Mutating an antibody Fv against Pro-resilin-like 113

The target was Pro-resilin-like 113 from the crustacean group Pleocyemata, in a sequence that may represent one domain of the protein. Its binding site lay mostly along β-strands and extended to an arginine-rich C-terminal end.

Target sequence: MIAPAAYEYQYGVLDDESGNDFGHEESRNDQATSGRYYVLLPDGRVQTVLYSVNGEEGFVADVSYARRR

Starting Fv: VH: QVQLQESGPGLVKPSETLSLTCTVSGYSDPLFPSEGWIRQPPGKGLEWIGSILSDESTEYNPSLKTRVTISVDTSKNQFSLKLSSVTAADTAVYYCARIDFYPDESRGRSLTAKYIWGQGTMVTVSS VL: QSALTQPPSASGSPGQSVTISCTGTSSDVRLWDYMSWYQQHPGKAPKLMIYEVSKRPSGVPDRFSGSKSGNTASLTVSGLQAEDEADYYCSSLKGVTTMVFGGGTKLTVL

Predicted structure:
Amino acid sequence: MIAPAAYEYQYGVLDDESGNDFGHEESRNDQATSGRYYVLLPDGRVQTVLYSVNGEEGFVADVSYARRR
Amino acid sequence: QVQLQESGPGLVKPSETLSLTCTVSGYSDPLFPSEGWIRQPPGKGLEWIGSILSDESTEYNPSLKTRVTISVDTSKNQFSLKLSSVTAADTAVYYCARIDFYPDESRGRSLTAKYIWGQGTMVTVSS
Amino acid sequence: QSALTQPPSASGSPGQSVTISCTGTSSDVRLWDYMSWYQQHPGKAPKLMIYEVSKRPSGVPDRFSGSKSGNTASLTVSGLQAEDEADYYCSSLKGVTTMVFGGGTKLTVL
Repeated sequence: MIAPAAYEYQYGVLDDESGNDFGHEESRNDQATSGRYYVLLPDGRVQTVLYSVNGEEGFVADVSYARRR
Repeated sequence: QVQLQESGPGLVKPSETLSLTCTVSGYSDPLFPSEGWIRQPPGKGLEWIGSILSDESTEYNPSLKTRVTISVDTSKNQFSLKLSSVTAADTAVYYCARIDFYPDESRGRSLTAKYIWGQGTMVTVSS
Repeated sequence: QSALTQPPSASGSPGQSVTISCTGTSSDVRLWDYMSWYQQHPGKAPKLMIYEVSKRPSGVPDRFSGSKSGNTASLTVSGLQAEDEADYYCSSLKGVTTMVFGGGTKLTVL
């Protein structure tokens, strides 16, 4: 028997030398997992991904793009 | 601080196009904004109309999307709404809104949102 | 149709606490970290009272608090005052573009 998972974490990087800028967070309570991240892409767009794994829907992700202003 | 102001005609004839502009003033430095429109018919609830991102991609309320166009004019710091083929059911207070997304350094750069609303403008659809 | 369900009305006497619920479908689990609550007095624009489930903007009294459990977000107004009589809307973001609103709750202070 494995105990129900319960956790959350977040991390990010901002590093001018490499040009990296990203942030990620995730949480889980038993069978429900959700998270989101953004990443600055080489072409200057910011990609944002919102995802979840819960019940009958399985894994679902929503991906959006925007330009930094 | 960012401020939003709606402008446009307060009276629109049935079957014509409702056209509003939101002027953005002030300063913010978000990772990116999302800009959009919400309306509220008299005595009723808030209804999201649609939003536009800084790459000009749009999302529209499915119940309205065949009649809605949202656009941005970055040279004037404006974004706009056009709603075609209006009827009396489109009479409402129209709000522009902007969501500025920032990384929250205290939470590992998780995104946080700052919400900005205009004051609203009444648009009546009548002959 | 609204994806967020609120009771159409709620009431309490001065000094009491009232909780307004906002219930989503299970498919909307992704919404709940951006849950917001707005207060709206007649003829006025909505005012943000709670964002990101439980955070208060500057200037909002601490007698307004927010929480979530499962598919339900809640706004609690403690120490009710006459000025708290207003419509209250829950709202969330789906992704970074789509705003979702509850149908609204009319709070009456008796």

All structures and effects on binding described here came from computation, and none was measured. Numbering runs sequentially along each chain and follows no antibody scheme. Antibody residues are marked VH or VL, and unmarked residues belong to the target. Each round was compared with the parent sequence, the best design up to that point.

Round 1 paired VH L31T in CDR-H1 with VH L111F in CDR-H3 and was strongly disfavored by the calculation. Both leucines had rested against target Y38, and VH L31 also touched V46. The mutant could not be placed reliably on the target, so no new contacts explained the result. A small polar threonine or a bulky phenylalanine may have fitted this hydrophobic patch poorly.

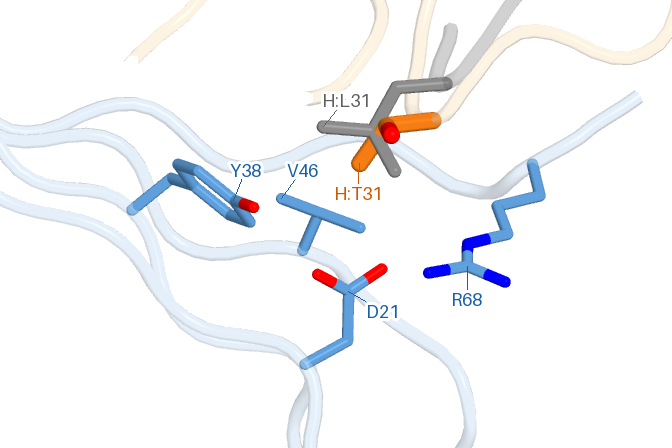
VH L31T near target D21, Y38, V46 and R68, with the old side chain in gray, the new one in orange and target residues in blue. Dashes in these pictures mark polar contacts in a single prediction; the text counts only contacts that most of the models share.

Round 2, combining VH S54H, VH G108K and VH R109S, was computed to be unfavorable. In CDR-H3, VH R109 had lain along G12, V13 and L14, forming a salt bridge with D21 and a hydrogen bond with Y38. The serine touched Q10 and E25 instead. The pose shifted, the backbone bond from VH position 108 moved from G12 to Y11, and VH H54 in CDR-H2 lost the bond to the R67 backbone. Any of these changes could have contributed.

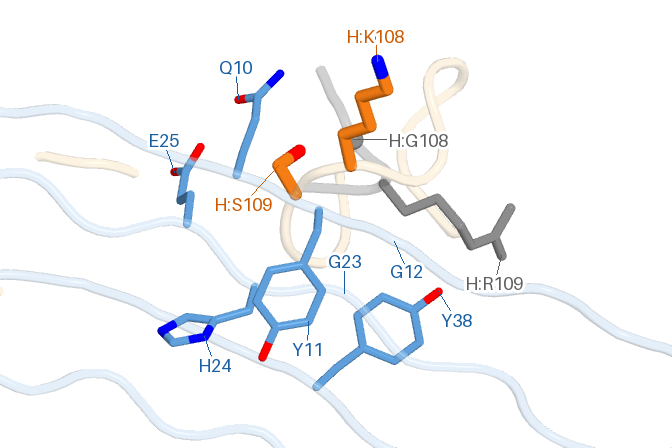
VH R109S and VH G108K with target Q10, Y11, G12, E25 and Y38.

In round 3, VH R109N with VL D33N was strongly disfavored. No dependable pose emerged. Neutralizing VL D33 in CDR-L1 might have eased its repulsion with target E25, but asparagine has neither the reach nor the charge with which VH R109 had engaged D21.

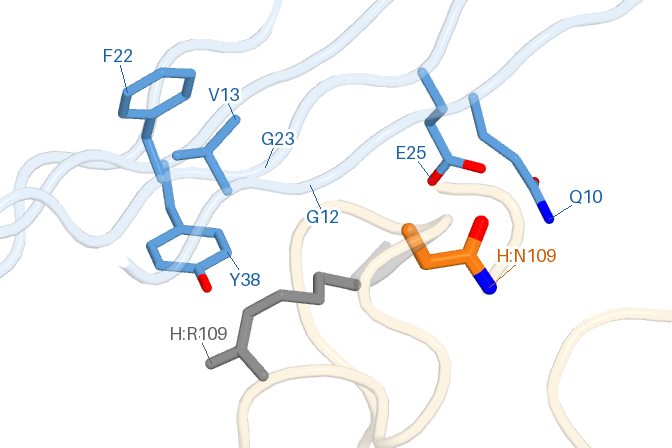
VH R109N with target G12, V13, E25 and Y38.

Round 4 introduced VH R109K and VL V29T, a pair computed to be highly unfavorable. Lysine kept the positive charge yet contacted only Q10, and the salt bridge from VH R107 to E25 disappeared. VL T29 merely grazed S34. This suggested that charge alone was insufficient at VH position 109, where arginine's flat guanidinium group can donate several hydrogen bonds at once.

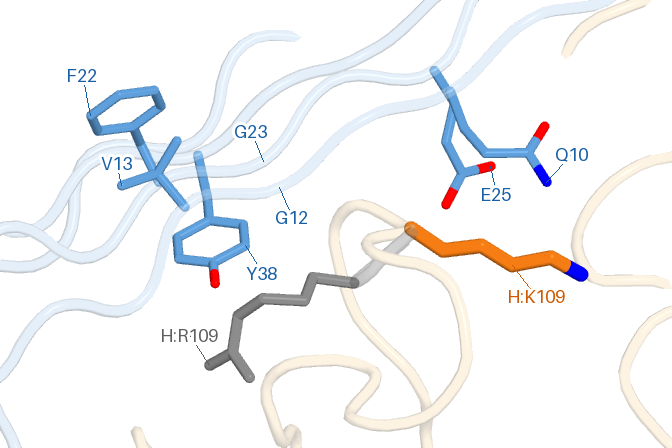
VH R109K with target Q10, G12, V13, E25 and Y38.

Round 5 placed VL V29I and VL D33F in CDR-L1 and was favored by the calculation. The valine had made no stable contact, whereas the longer isoleucine reached S34 and S52. Phenylalanine removed the negative charge near E25 and laid a ring against S34, G35, R36 and L50. Glycine and serine leave a shallow spot on a strand that an aromatic ring can cover, so both added packing and reduced repulsion probably helped. This design became the parent sequence.

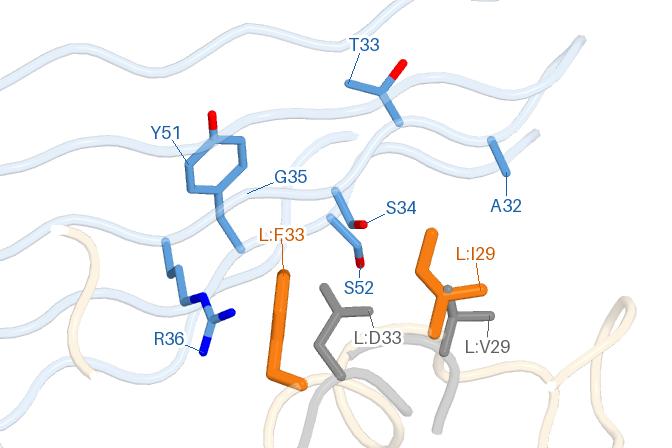
VL D33F and VL V29I with target S34, G35, R36 and S52.

In round 6, VH P33D and VH S106T were together computed to be favorable. The CDR-H1 proline had simply leaned on R69, while aspartate formed a salt bridge with it, a natural match for the target's basic tail. In CDR-H3, a glancing contact with Q10 became a hydrogen bond from the backbone of VH T106. Either could account for the gain, and both mutations were carried forward.

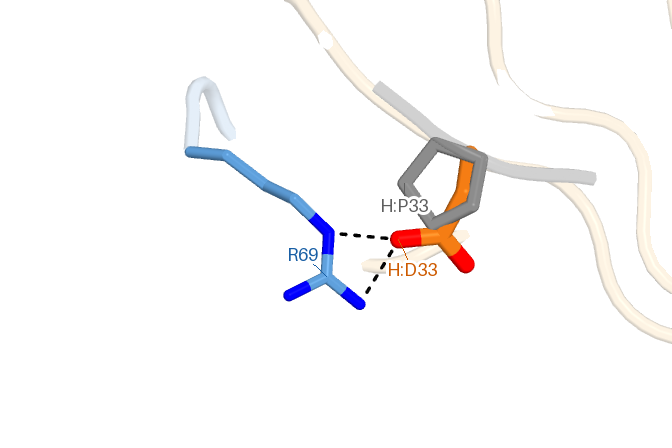
VH P33D with target R69.

Round 7 brought together VH D55Q, VH S57K and VL F33W, and the calculation favored the set. Tryptophan still covered S34, G35 and R36, traded L50 for E25, and added a hydrogen bond to S34, something a phenyl ring cannot supply. The mutated CDR-H2 positions gave up a contact with A66 and a faint one with Y65, but their neighbors VH S54 and VH E56 gained packing against R67. The benefit could have come from either loop. All three mutations entered the parent sequence.

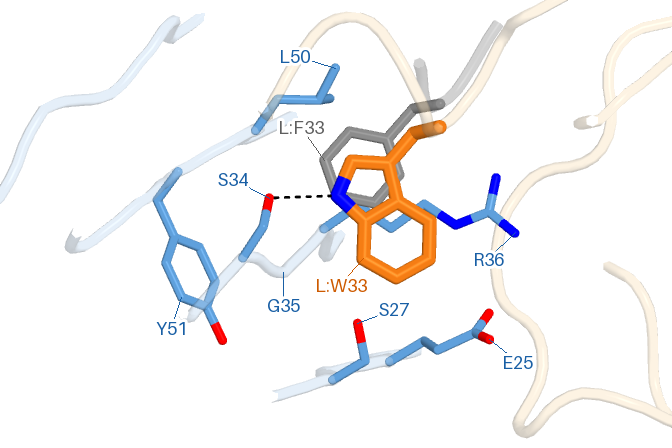
VL F33W with target E25, S34, G35, R36 and L50.

VH L31F and VH G108P, tried in round 8, were disfavored. Phenylalanine retained the leucine's contacts with Y38, V46, R68 and R69 and also reached D21. Proline touched Q10 but lost the backbone hydrogen bond to H24 that VH G108 had made since round 6. Proline is rigid and has no amide hydrogen, which made it a plausible cause, although packing between CDR-H2 and R67 was also lost.

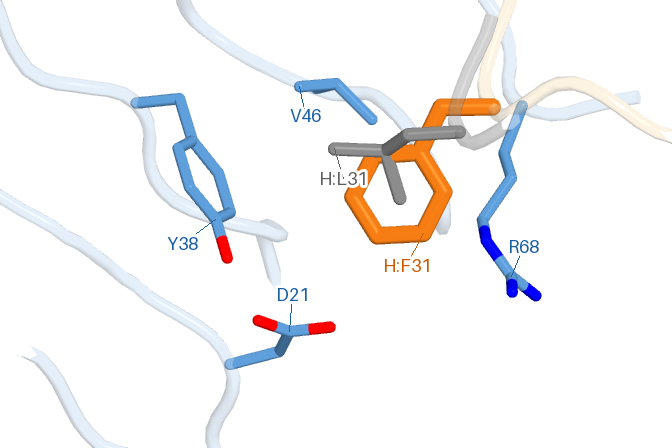
VH L31F with target D21, Y38, V46 and R68.

For round 9, VH L53F plus VH R109I, the computed effect was strongly unfavorable. Isoleucine settled against Q10, Y11 and E25 and bonded to H24 through its backbone, but it could not replace the arginine's polar links to D21 and Y38. In CDR-H2, the phenylalanine only brushed A66, where the smaller leucine had packed.

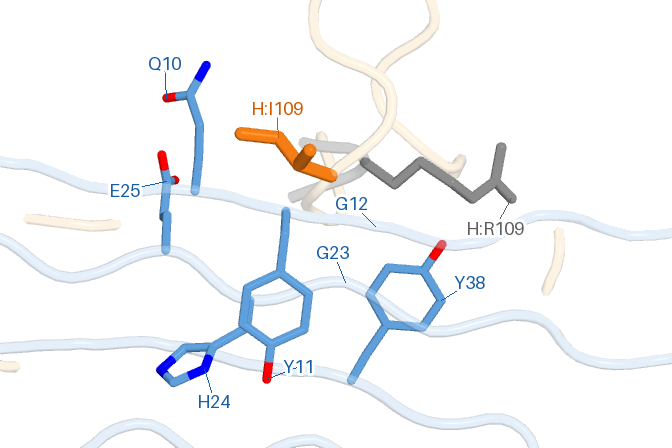
VH R109I with target Q10, Y11, H24, E25 and Y38.

Round 10 combined VH R98Y in CDR-H3 with VL G95D in CDR-L3 and was disfavored by the calculation. Tyrosine removed a positive charge near R69, and VL D95 made a backbone hydrogen bond to S64 where glycine had skimmed L50 and D62. Both changes looked helpful, so the contacts did not explain the outcome.

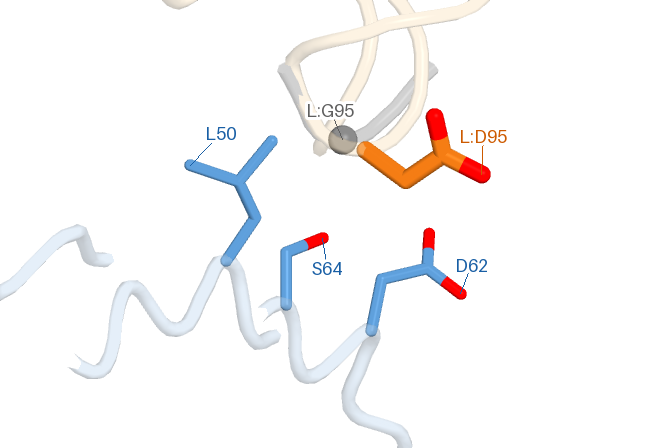
VL G95D with target L50, D62 and S64.

The mutations of round 11, VH L31F, VH L53I and VH R109V, were computed to be very unfavorable. Phenylalanine again preserved the leucine's contacts, while isoleucine hardly reached A66. Valine lay against Q10 and Y11 with a backbone bond to H24, giving up the arginine's links to D21 and Y38. As in round 9, the likely costs were the missing arginine and looser packing at A66.

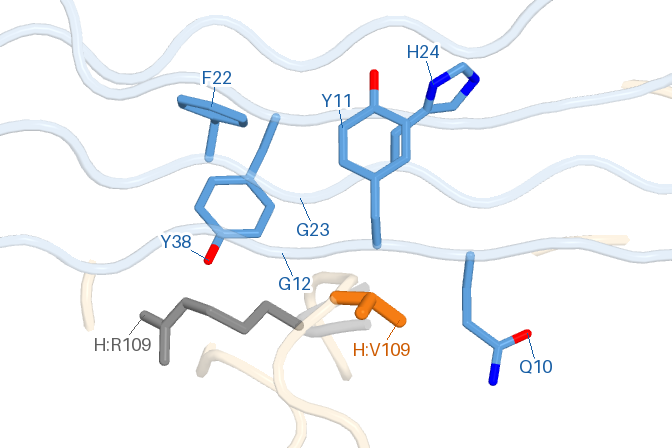
VH R109V with target Q10, Y11, G12, H24 and Y38.

In round 12, VH L31M and VH L53R were strongly disfavored. Methionine held on to Y38 and V46 but lost R68. Arginine stayed against A66 and added a hydrogen bond to the Y65 backbone. Elsewhere, VH S54 lost contact with A66, VL R30 lost Y51 and S52, and VL K55 came near the similarly charged R36. The longer side chains may have disturbed the seating of both chains, since the local changes seemed too modest for so large a penalty.

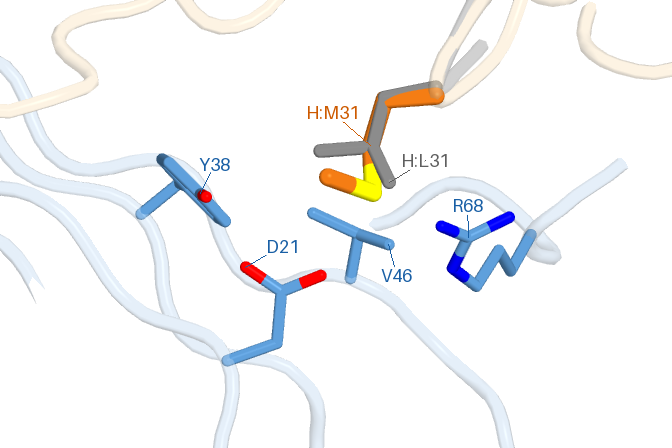
VH L31M with target Y38, V46 and R68.

Round 13 tested VH D33F with VH R109D and was computed to be highly unfavorable. Phenylalanine reduced the salt bridge with R69 to simple packing. Aspartate at VH position 109 forfeited the bridge to D21 and sat close to the negative E25, which also lost its hydrogen bond with VH S110. Charge complementarity thus appeared to suffer in two separate parts of the site.

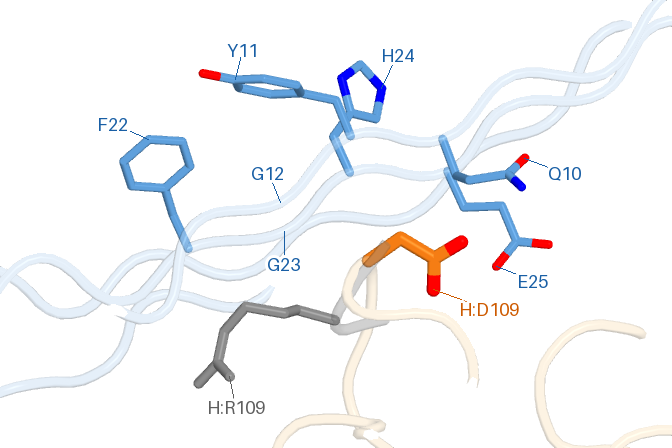
VH R109D with target Q10, G12, H24 and E25.

Round 14 consisted of VH S54G, VH G108R and the reversion VL W33F, and the calculation disfavored it. Glycine kept only faint contact with A66 and R67, and VH R108 touched Q10 without the backbone bond to H24. Phenylalanine regained L50 but lost the hydrogen bond to S34. Each mutation therefore removed a hydrogen bond, and E25 also lost its polar links to VH R107 and VH S110. The result was consistent with a preference for tryptophan but did not isolate it.

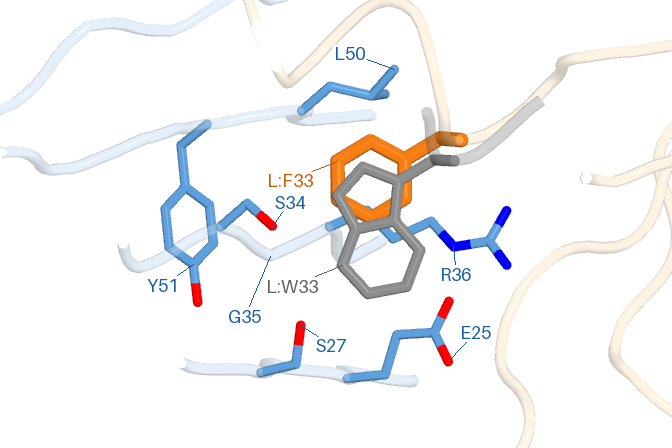
VL W33F with target E25, S34, G35, R36 and L50.

VH P30N and VH E56G, in round 15, were strongly disfavored by the calculation. The proline had packed against R69, which asparagine scarcely met. Glycine removed the glutamate's packing and salt bridge with R67, and VH S54 lost its bond to the R67 backbone. VH Q55 moved against R67, but this apparently did not make up for the looser hold on the basic tail.

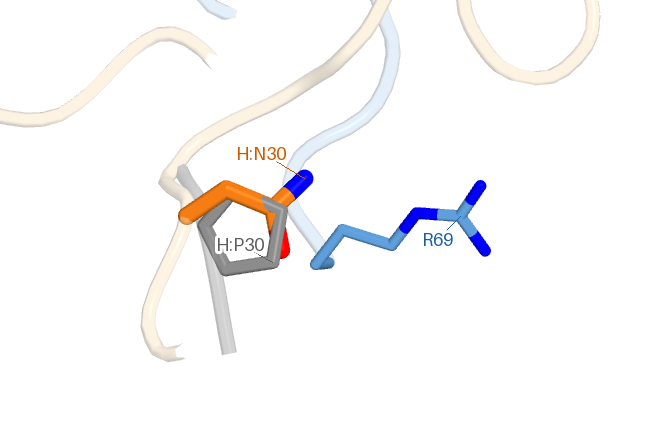
VH P30N with target R69.

The best design overall was the one from round 7, carrying VH P33D, VH D55Q, VH S57K, VH S106T, VL V29I and VL D33W. It was computed to be far more favorable than the starting Fv, and its interface was predicted with confidence.

Final Fv: VH: QVQLQESGPGLVKPSETLSLTCTVSGYSDPLFDSEGWIRQPPGKGLEWIGSILSQEKTEYNPSLKTRVTISVDTSKNQFSLKLSSVTAADTAVYYCARIDFYPDETRGRSLTAKYIWGQGTMVTVSS VL: QSALTQPPSASGSPGQSVTISCTGTSSDIRLWWYMSWYQQHPGKAPKLMIYEVSKRPSGVPDRFSGSKSGNTASLTVSGLQAEDEADYYCSSLKGVTTMVFGGGTKLTVL

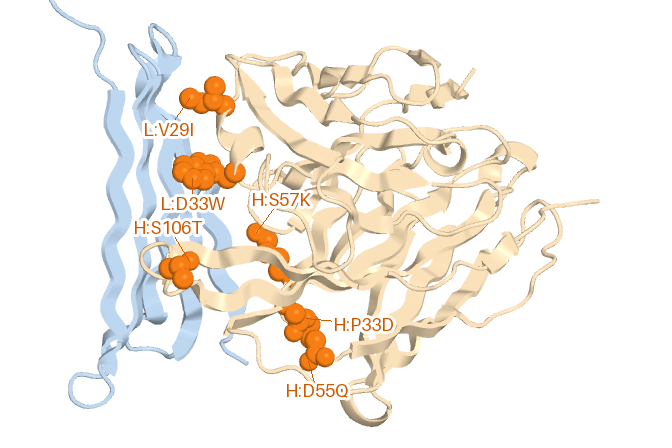
The whole final complex, with the target in pale blue, the Fv in pale orange and side chains that differ from the start as orange spheres.

For this target, the predictions favor arginine at VH position 109, spanning G12 to L14 and reaching D21 and Y38. Every design that replaced it was disfavored, even with lysine, although each carried other mutations too. They also favor keeping VH G108 for its backbone bond to H24, VH L31 and VH L111 against Y38, and VH L53 against A66. In CDR-L1 they favor an aromatic ring at VL position 33, tryptophan in the best design, over S34 to R36, with VL I29 alongside. At the basic tail they favor acidic partners, VH D33 for R69 and VH E56 for R67, supported by VH P30 and VH S54. They argue against placing negative charge near E25, reshaping the interface leucines, and trading salt bridges or backbone hydrogen bonds for packing alone.